# Nanobody variants against Tepidiphilus YeaZ

Target, the tRNA threonylcarbamoyl adenosine modification protein YeaZ: MDLLAIETSGEIASVALQRGDTVWERRLQGYARHAEHVLPAVQAVLEEAGLAVGQLSAIAFGAGPGAFTGLRLACAVAQGLAMPWSLPLVPVGSLEALAAQAGEGTVLALADARMGQCYHAWFRCCGGRIEALAAAGVDAPEALFPPAGVGPWHVIGQGMEPLWPRLPEAIRAGAVEIVLDATVQSRDLLPLARRMLAEGRALPPWEVAPYYVRDKVALTAEEQAALRQRRVQAS

Starting nanobody: QVQLQESGGGLVQAGGSLRLSCAASGNVRSINRMGWYRQAPGKEREFVAGIVEDETDYADSVKGRFTISRDNAKNTVYLQMNSLKPEDTAVYYCAARAVNSYDSYWGQGTQVTVSS

Modelled complex:
């Protein structure tokens, strides 16, 4: 299973390729918000791995939450690469990607949502599985509260150093480990994308375009079977 | 669940203005991106404008004429449409995206008709 991942929602864009157990990554600073800079990086990691786009099993991209322009770029680039080959796309949530970095147990994932708000989600992380304990949300830090019946938790955040003091004492007192300046890079998407693909959670490329495409027509059983035979690997 | 309700559509003469509203209800804390799409007869649905946090974006065909804004206290997104053209005639749809997933919510749409 060979996967390409694209993450362009933060200040540092990156692309990563996994072939077997080997991962190649390119990070793009300063001007990564344009397709003209992302596409050469994709070509470079493909060349280093000895792969063409059509040989990929799927393309993962950072689905947010994050900067709107960057999310559109990741989606557009992933779709543009996938369409000629009908490759499956895997939209990976950024809060899950943060939570995966925090280790085993209960995890509160946080990200700066600007305007004094944060994105938040509670996960149980066990044996490589990440299970949401409630729907993710966006709120002022003061409005957060822990789910009922959870014990201590890890906290992992992106851009949360300024907002952390505003979280309620109930949240802060239950935190056993705290990281407030984590980032999501494209390589962090790969383990989640691999699991999502094995679980049948990939999408056809025409469904993930920036909601500028026409009404979706459901895949026929024949079309779904063709996608599985060509690119999606059953787990 | 999130429900979206559009209002403010109608008939207007070319050069005129309309303001569309989209009120979100239900679990409104679980959505972060909202926007407007439109579908003219015989055409595919197209992006018009979007807002997330304090960032906005517009389709090229409406830049400078349309403005999207958001009232978080009312969980409502607005589309101010100025200098309307007959080509703007369409059903306008409000849409929202869930935080941290690709789940989307759509309104039922509101008709905007611009007469020449």
């Amino acid at each position: 299973m060979d996967l390409l991942a694209i993450e362009t929602s933060g200040e540092i864009a990156s692309v990563a390729l996994q072939r077997g157990d080997t991962v190649w990554e390119r990070r793009l600073q300063g001007y990564a918000r344009h397709a003209e800079h992302v596409l050469p990086a994709v070509q470079a990691v493909l060349e280093e791995a000895g792969l063409a786009v059509g040989q990929l099993s799927a393309i993962a991209f950072g689905a947010g939450p994050g900067a709107f322009t960057g999310l559109r770029l990741a989606c557009a680039v992933a779709q543009g690469l996938a369409m000629p080959w009908s490759l499956p796309l895997v939209p990976v949530g950024s809060l899950e990607a943060l939570a995966a970095q925090a280790g085993e147990g209960t995890v509160l994932a946080l990200a700066d949502a600007r305007m004094g708000q944060c994105y938040h989600a509670w996960f149980r992380c066990c044996g490589g599985r990440i299970e949401a304990l409630a729907a993710a949300g966006v709120d002022a830090p003061e409005a957060l509260f822990p789910p009922a019946g959870v014990g201590p938790w890890h906290v992992i955040g992106q851009g949360m150093e300024p907002l952390w003091p505003r979280l309620p004492e109930a949240i802060r007192a239950g935190a056993v480990e705290i990281v407030l300046d984590a980032t999501v890079q494209s390589r962090d998407l790969l383990p989640l994308a691999r699991r999502m693909l094995a679980e049948g959670r990939a999408l056809p490329p025409w469904e993930v375009a920036p909601y500028y495409v026409r009404d979706k027509v459901a895949l026929t059983a024949e079309e779904q079977a063709a996608l599985r035979q060509r690119r999606v690997q059953a787990s | 669940q999130v429900q979206l309700q559009e209002s403010g559509g109608g008939l207007v003469q070319a050069g005129g203005s309309l303001r569309l509203s989209c009120a979100a209800s239900g679990n409104v804390r679980s959505i972060n991106r909202m926007g407007w799409y439109r579908q003219a007869p015989g055409k595919e649905r197209e992006f018009v404008a979007g807002i997330v946090e304090d960032e906005t974006d517009y389709a090229d065909s409406v830049k400078g004429r349309f403005t999207i804004s958001r009232d978080n206290a009312k969980n409502t997104v607005y589309l101010q449409m100025n200098s309307l053209k007959p080509e703007d005639t369409a059903v306008y749809y409000c849409a929202a995206r869930a935080v941290n997933s690709y789940d989307s919510y759509w309104g039922q749409g509101t008709q905007v008709t611009v007469s020449s």

The site spanned YeaZ's helical residues F68 and R72, strand residues including A113, R114, Y119 and V138, and the loop from A209 to D215. The starting nanobody, which served as the first lead, met it with all three CDR loops. All structures and binding effects described here were predicted by a model, and none is an experimental result. Numbering runs sequentially along each chain, without an antibody scheme, and residues belong to the nanobody unless marked as the target's.

1. E53P, in CDR2, lowered predicted affinity. The glutamate had lain against target A113 and Y119, hydrogen-bonding to that tyrosine and forming a salt bridge with target R114. Proline can supply neither polar interaction and restricts the backbone, either of which may have mattered, but the mutant could not be placed reliably.

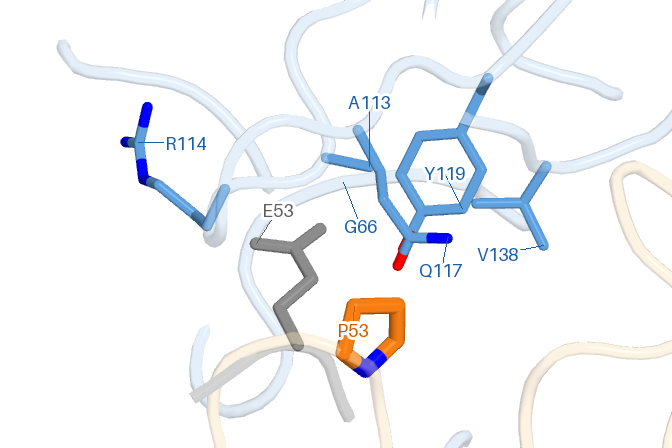
E53P near target A113, R114 and Y119, with the old side chain gray, the new one orange and target residues blue. Throughout, dashed lines are the polar contacts of just the one model drawn; the text counts only contacts that most of the models share.

2. With N100F in CDR3, predicted affinity fell. The asparagine had contacted target P65, G93 and L95 and hydrogen-bonded to the target backbone at S94 and L95. A bulky ring without polar groups probably suited that spot poorly, though there was no dependable pose to confirm it.

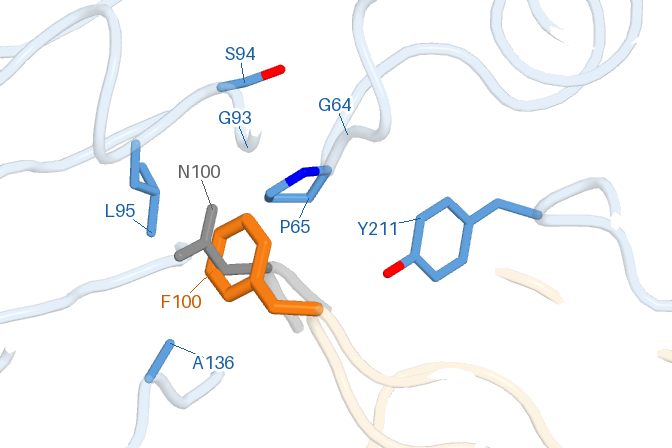
N100F among target P65, G93, S94 and L95.

3. The CDR3 swap Y102W reduced predicted affinity. The tyrosine had rested on target F61, P91 and V208, with a hydrogen bond to the backbone of the last. Tryptophan is larger and lacks the hydroxyl, so it may not have fitted the same space; its placement remained uncertain.

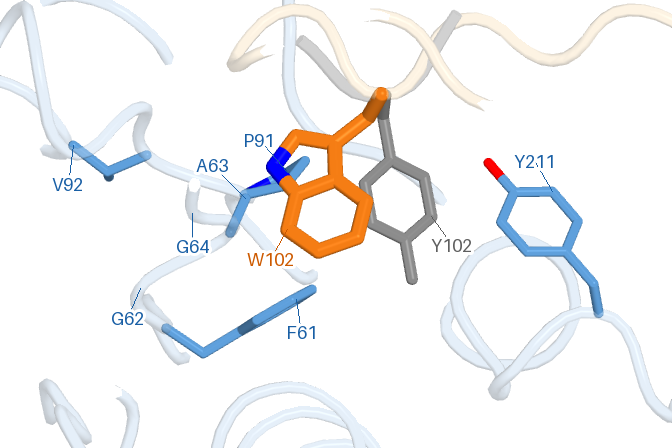
Y102W laid onto the earlier design's pose, beside target F61, P91 and V92.

4. R33G, in CDR1, raised predicted affinity sharply, and this mutant became the current lead. The arginine had leaned on target F68, whereas glycine made no lasting contact. The pose shifted: E55 now lay against target F68, Y102 hydrogen-bonded to the backbone of target A209, and E44 formed a salt bridge with target R230. Removing a long side chain probably let the rest of the nanobody settle more favorably.

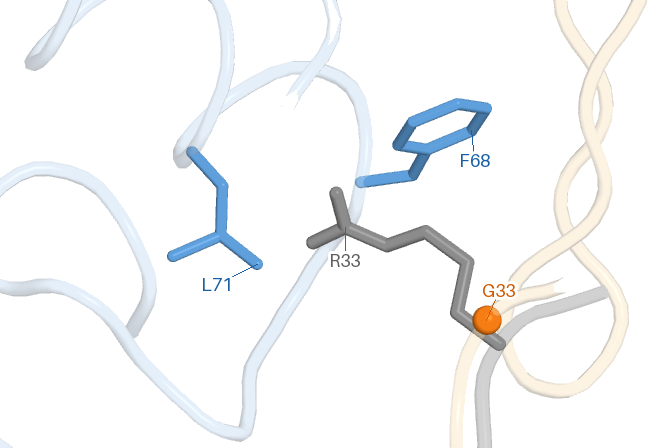
R33G beside target F68 and L71.

5. Pairing R29N in CDR1 with T56M in CDR2 left predicted affinity about level, and neither swap was kept. N29 preserved the backbone-to-backbone hydrogen bond with target V138 and replaced the salt bridge to target D139 with a hydrogen bond. Position 56 lost only a glancing contact with target F68. Among other changes, E44, Y102 and W106 parted from target R230, R214 and V213 respectively, suggesting that those contacts were dispensable.

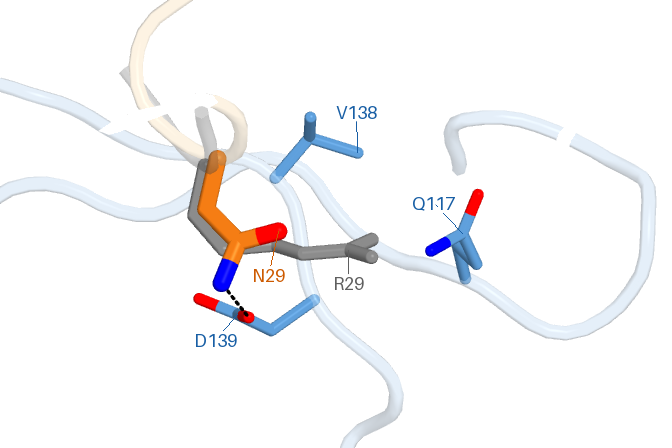
R29N beside target V138 and D139.

6. When E53P was made in the current lead, now carrying G33, predicted affinity fell steeply. Here E53 had contacted target A113 and hydrogen-bonded to target Y119 without the salt bridge, so proline's cost apparently went beyond a lost charge pair. Again, no reliable pose emerged.

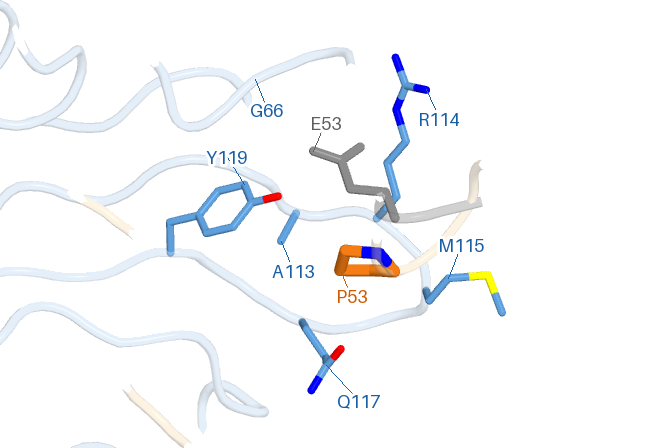
E53P near target A113, R114, M115 and Y119.

7. Predicted affinity fell with D103N in CDR3. Neither residue touched the target consistently, so direct contacts did not explain the result. Framework residues Y37 and F47 both lost their hold on target Y211, hinting that removing the charge acted indirectly on how the nanobody sat.

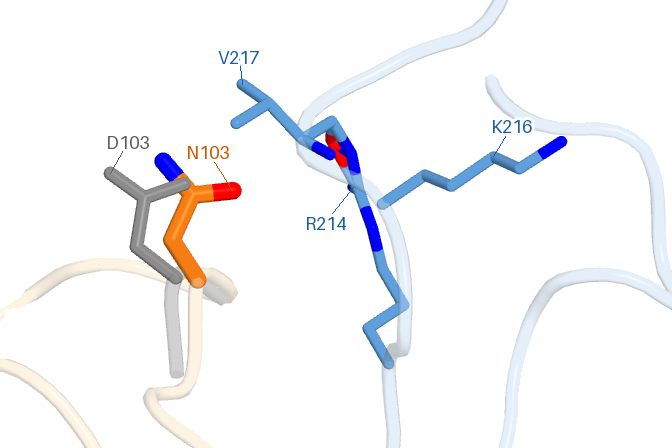
D103N with target R214, K216 and V217.

8. Together, E53D in CDR2 and S104R in CDR3 caused a large fall in predicted affinity. The shorter aspartate kept the hydrogen bond to target Y119 but lost the packing against it and target A113. S104 had fitted against target V213 and bonded to the backbone of target R214, while arginine only grazed target A209 and P210. Either swap, or both, could have been responsible.

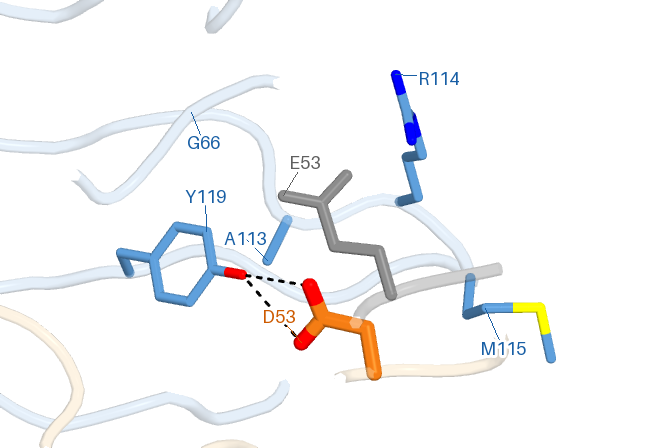
E53D near target A113, R114 and Y119.

9. E55D, in CDR2, lowered predicted affinity. Glutamate had lain along target A67 and F68 and hydrogen-bonded to the latter's backbone; aspartate merely brushed target F68 and T69. Since the charge was unchanged, the reach of the extra methylene was probably what counted.

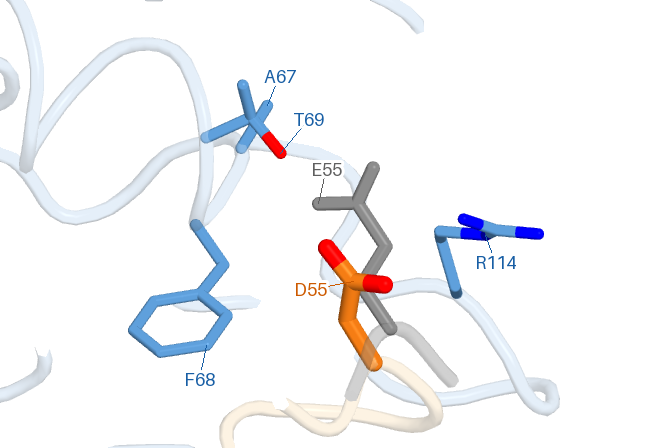
E55D beside target A67, F68 and T69.

10. The CDR3 swap S104Y brought predicted affinity down. Tyrosine found a contact with target Y211 but gave up serine's packing against target V213 and its hydrogen bond to the target R214 backbone. Arginine had lost the same interactions, suggesting that a small polar residue fitted best beside this loop.

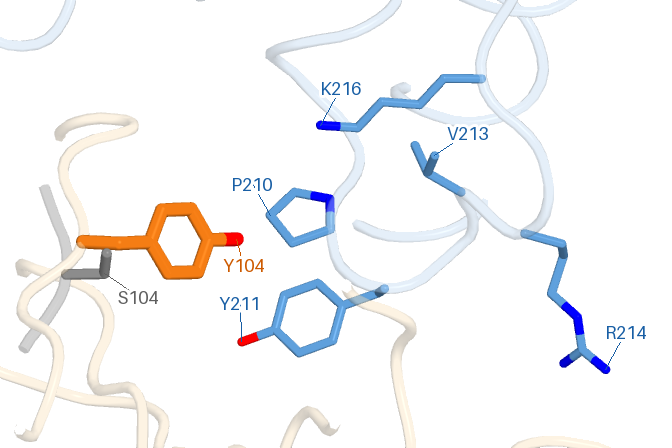
S104Y near target Y211, V213 and R214.

11. With G33P in CDR1, predicted affinity fell. Proline made only faint contact with target F68, and a new hydrogen bond from Y37 to the backbone of target Y212 did not compensate. Glycine had now outranked both arginine and proline, perhaps because this position needed free space or backbone flexibility.

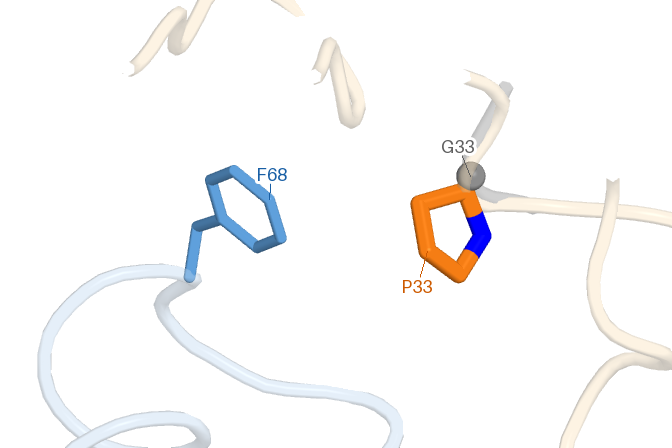
G33P beside target F68.

12. V99E, in CDR3, cut predicted affinity sharply. Valine had nestled against target Y119, A136, G137 and V138. The mutant adopted a different pose, in which glutamate made only a hydrogen bond to target Y119. Burying a charge on this largely nonpolar patch was probably too costly.

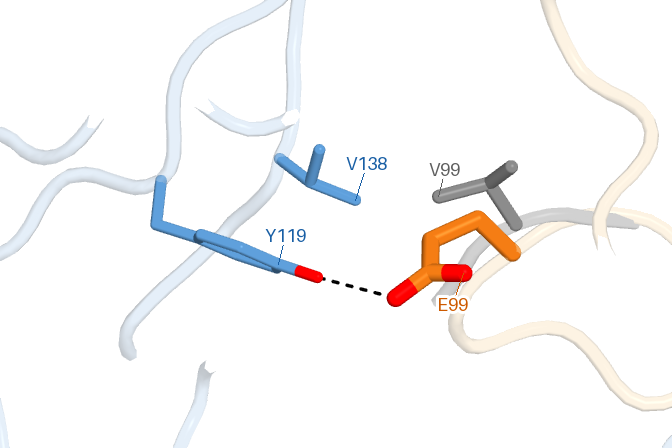
V99E near target Y119 and V138, with the old binder laid onto the new pose.

13. Combining S30G in CDR1 with E53Y in CDR2 reduced predicted affinity. Position 30 skimmed target A136 and G137 both before and after. Y53 covered target A113, M115 and Y119 but lacked glutamate's hydrogen bond to the last. That loss was a plausible cause, although the two swaps were not tested separately.

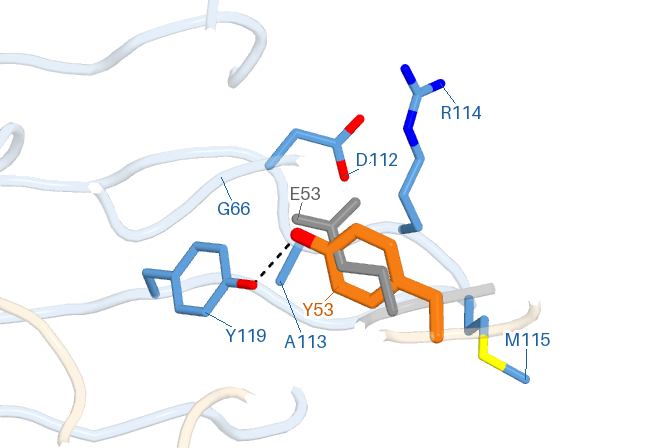
E53Y among target A113, M115 and Y119.

14. Predicted affinity dropped steeply with V99T in CDR3. Threonine is close to valine in shape but exchanges a methyl group for a hydroxyl, and the mutant gave no trustworthy pose. Taken with V99E, this suggested that the patch formed by target Y119 and A136 to V138 tolerated little polarity at this position.

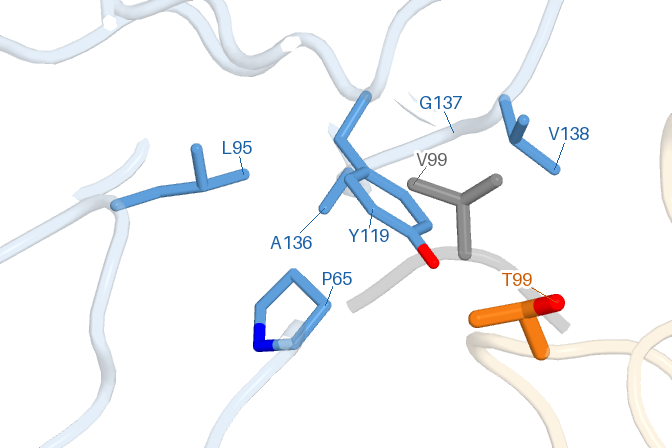
V99T near target Y119, A136, G137 and V138.

15. Combining S30T in CDR1 with S101G in CDR3 raised predicted affinity greatly, and both swaps joined G33 in the current lead. T30 remained peripheral, brushing target A135 to G137. G101 lightly touched target A63 and G64, where serine had made no stable contact. The pose shifted, and Y102 gained contacts with target V92 and G93, including a hydrogen bond to the latter's backbone, while N100 left target P65 and G93. Glycine may have allowed CDR3 to reseat, but neither swap could be credited alone.

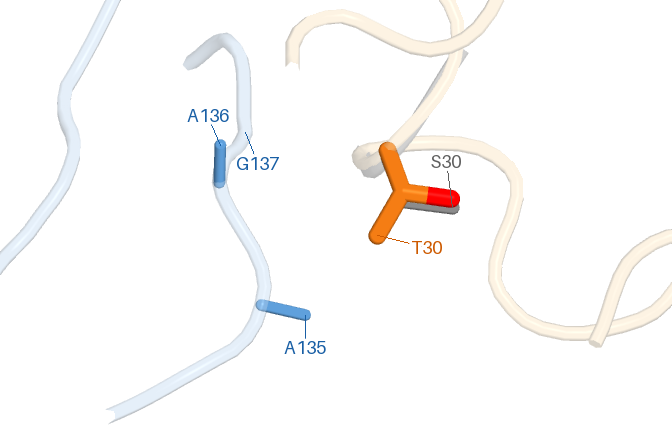
S30T beside target A135, A136 and G137.

16. With R97A in CDR3, predicted affinity rose, and the swap was kept. Arginine had pressed against target Y211 and Y212, while alanine retained only the first. No new contact explained the gain; relief from crowding or from partly burying a charge was a possible reason.

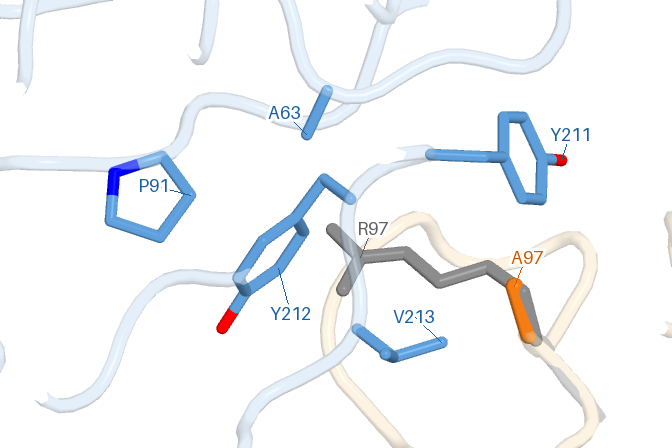
R97A near target Y211, Y212 and V213.

The best design overall was mutant 16, carrying S30T, R33G, R97A and S101G. Its predicted affinity was far above that of the start, and its interface was modelled with confidence.

Final nanobody: QVQLQESGGGLVQAGGSLRLSCAASGNVRTINGMGWYRQAPGKEREFVAGIVEDETDYADSVKGRFTISRDNAKNTVYLQMNSLKPEDTAVYYCAAAAVNGYDSYWGQGTQVTVSS

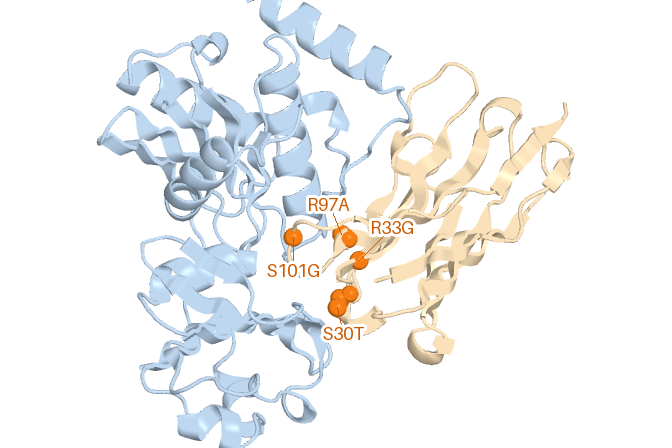
The final complex, with the target pale blue, the nanobody pale orange and side chains that differ from the start as orange spheres.

Against YeaZ, the predictions favored a compact nonpolar side chain at position 99, where valine met target Y119 and V138. They also favored glutamate at 53 and 55, apparently for its ability to pack and hydrogen-bond at once, against target Y119 and F68 respectively. Tyrosine was preferred at 102, finishing against target V92, G93, E96 and M196, and the small polar serine at 104, bonded to the target R214 backbone.

The final model drew further support from positions that were never varied. F47, V52 and D57 surrounded target F68, D57 paired with target R72, and framework residues Y37, R45 and W106 held the target loop from A209 to D215. Position 29 bonded to target V138 through its backbone and, in one double mutant, tolerated asparagine.

Elsewhere the predictions mostly favored less bulk: glycine at 33, alanine at 97, and glycine at 101 when accompanied by T30. They disfavored proline at 33 or 53, polarity at 99, a shorter acid at 55, asparagine in place of D103, and larger aromatic side chains at 100, 102 and 104.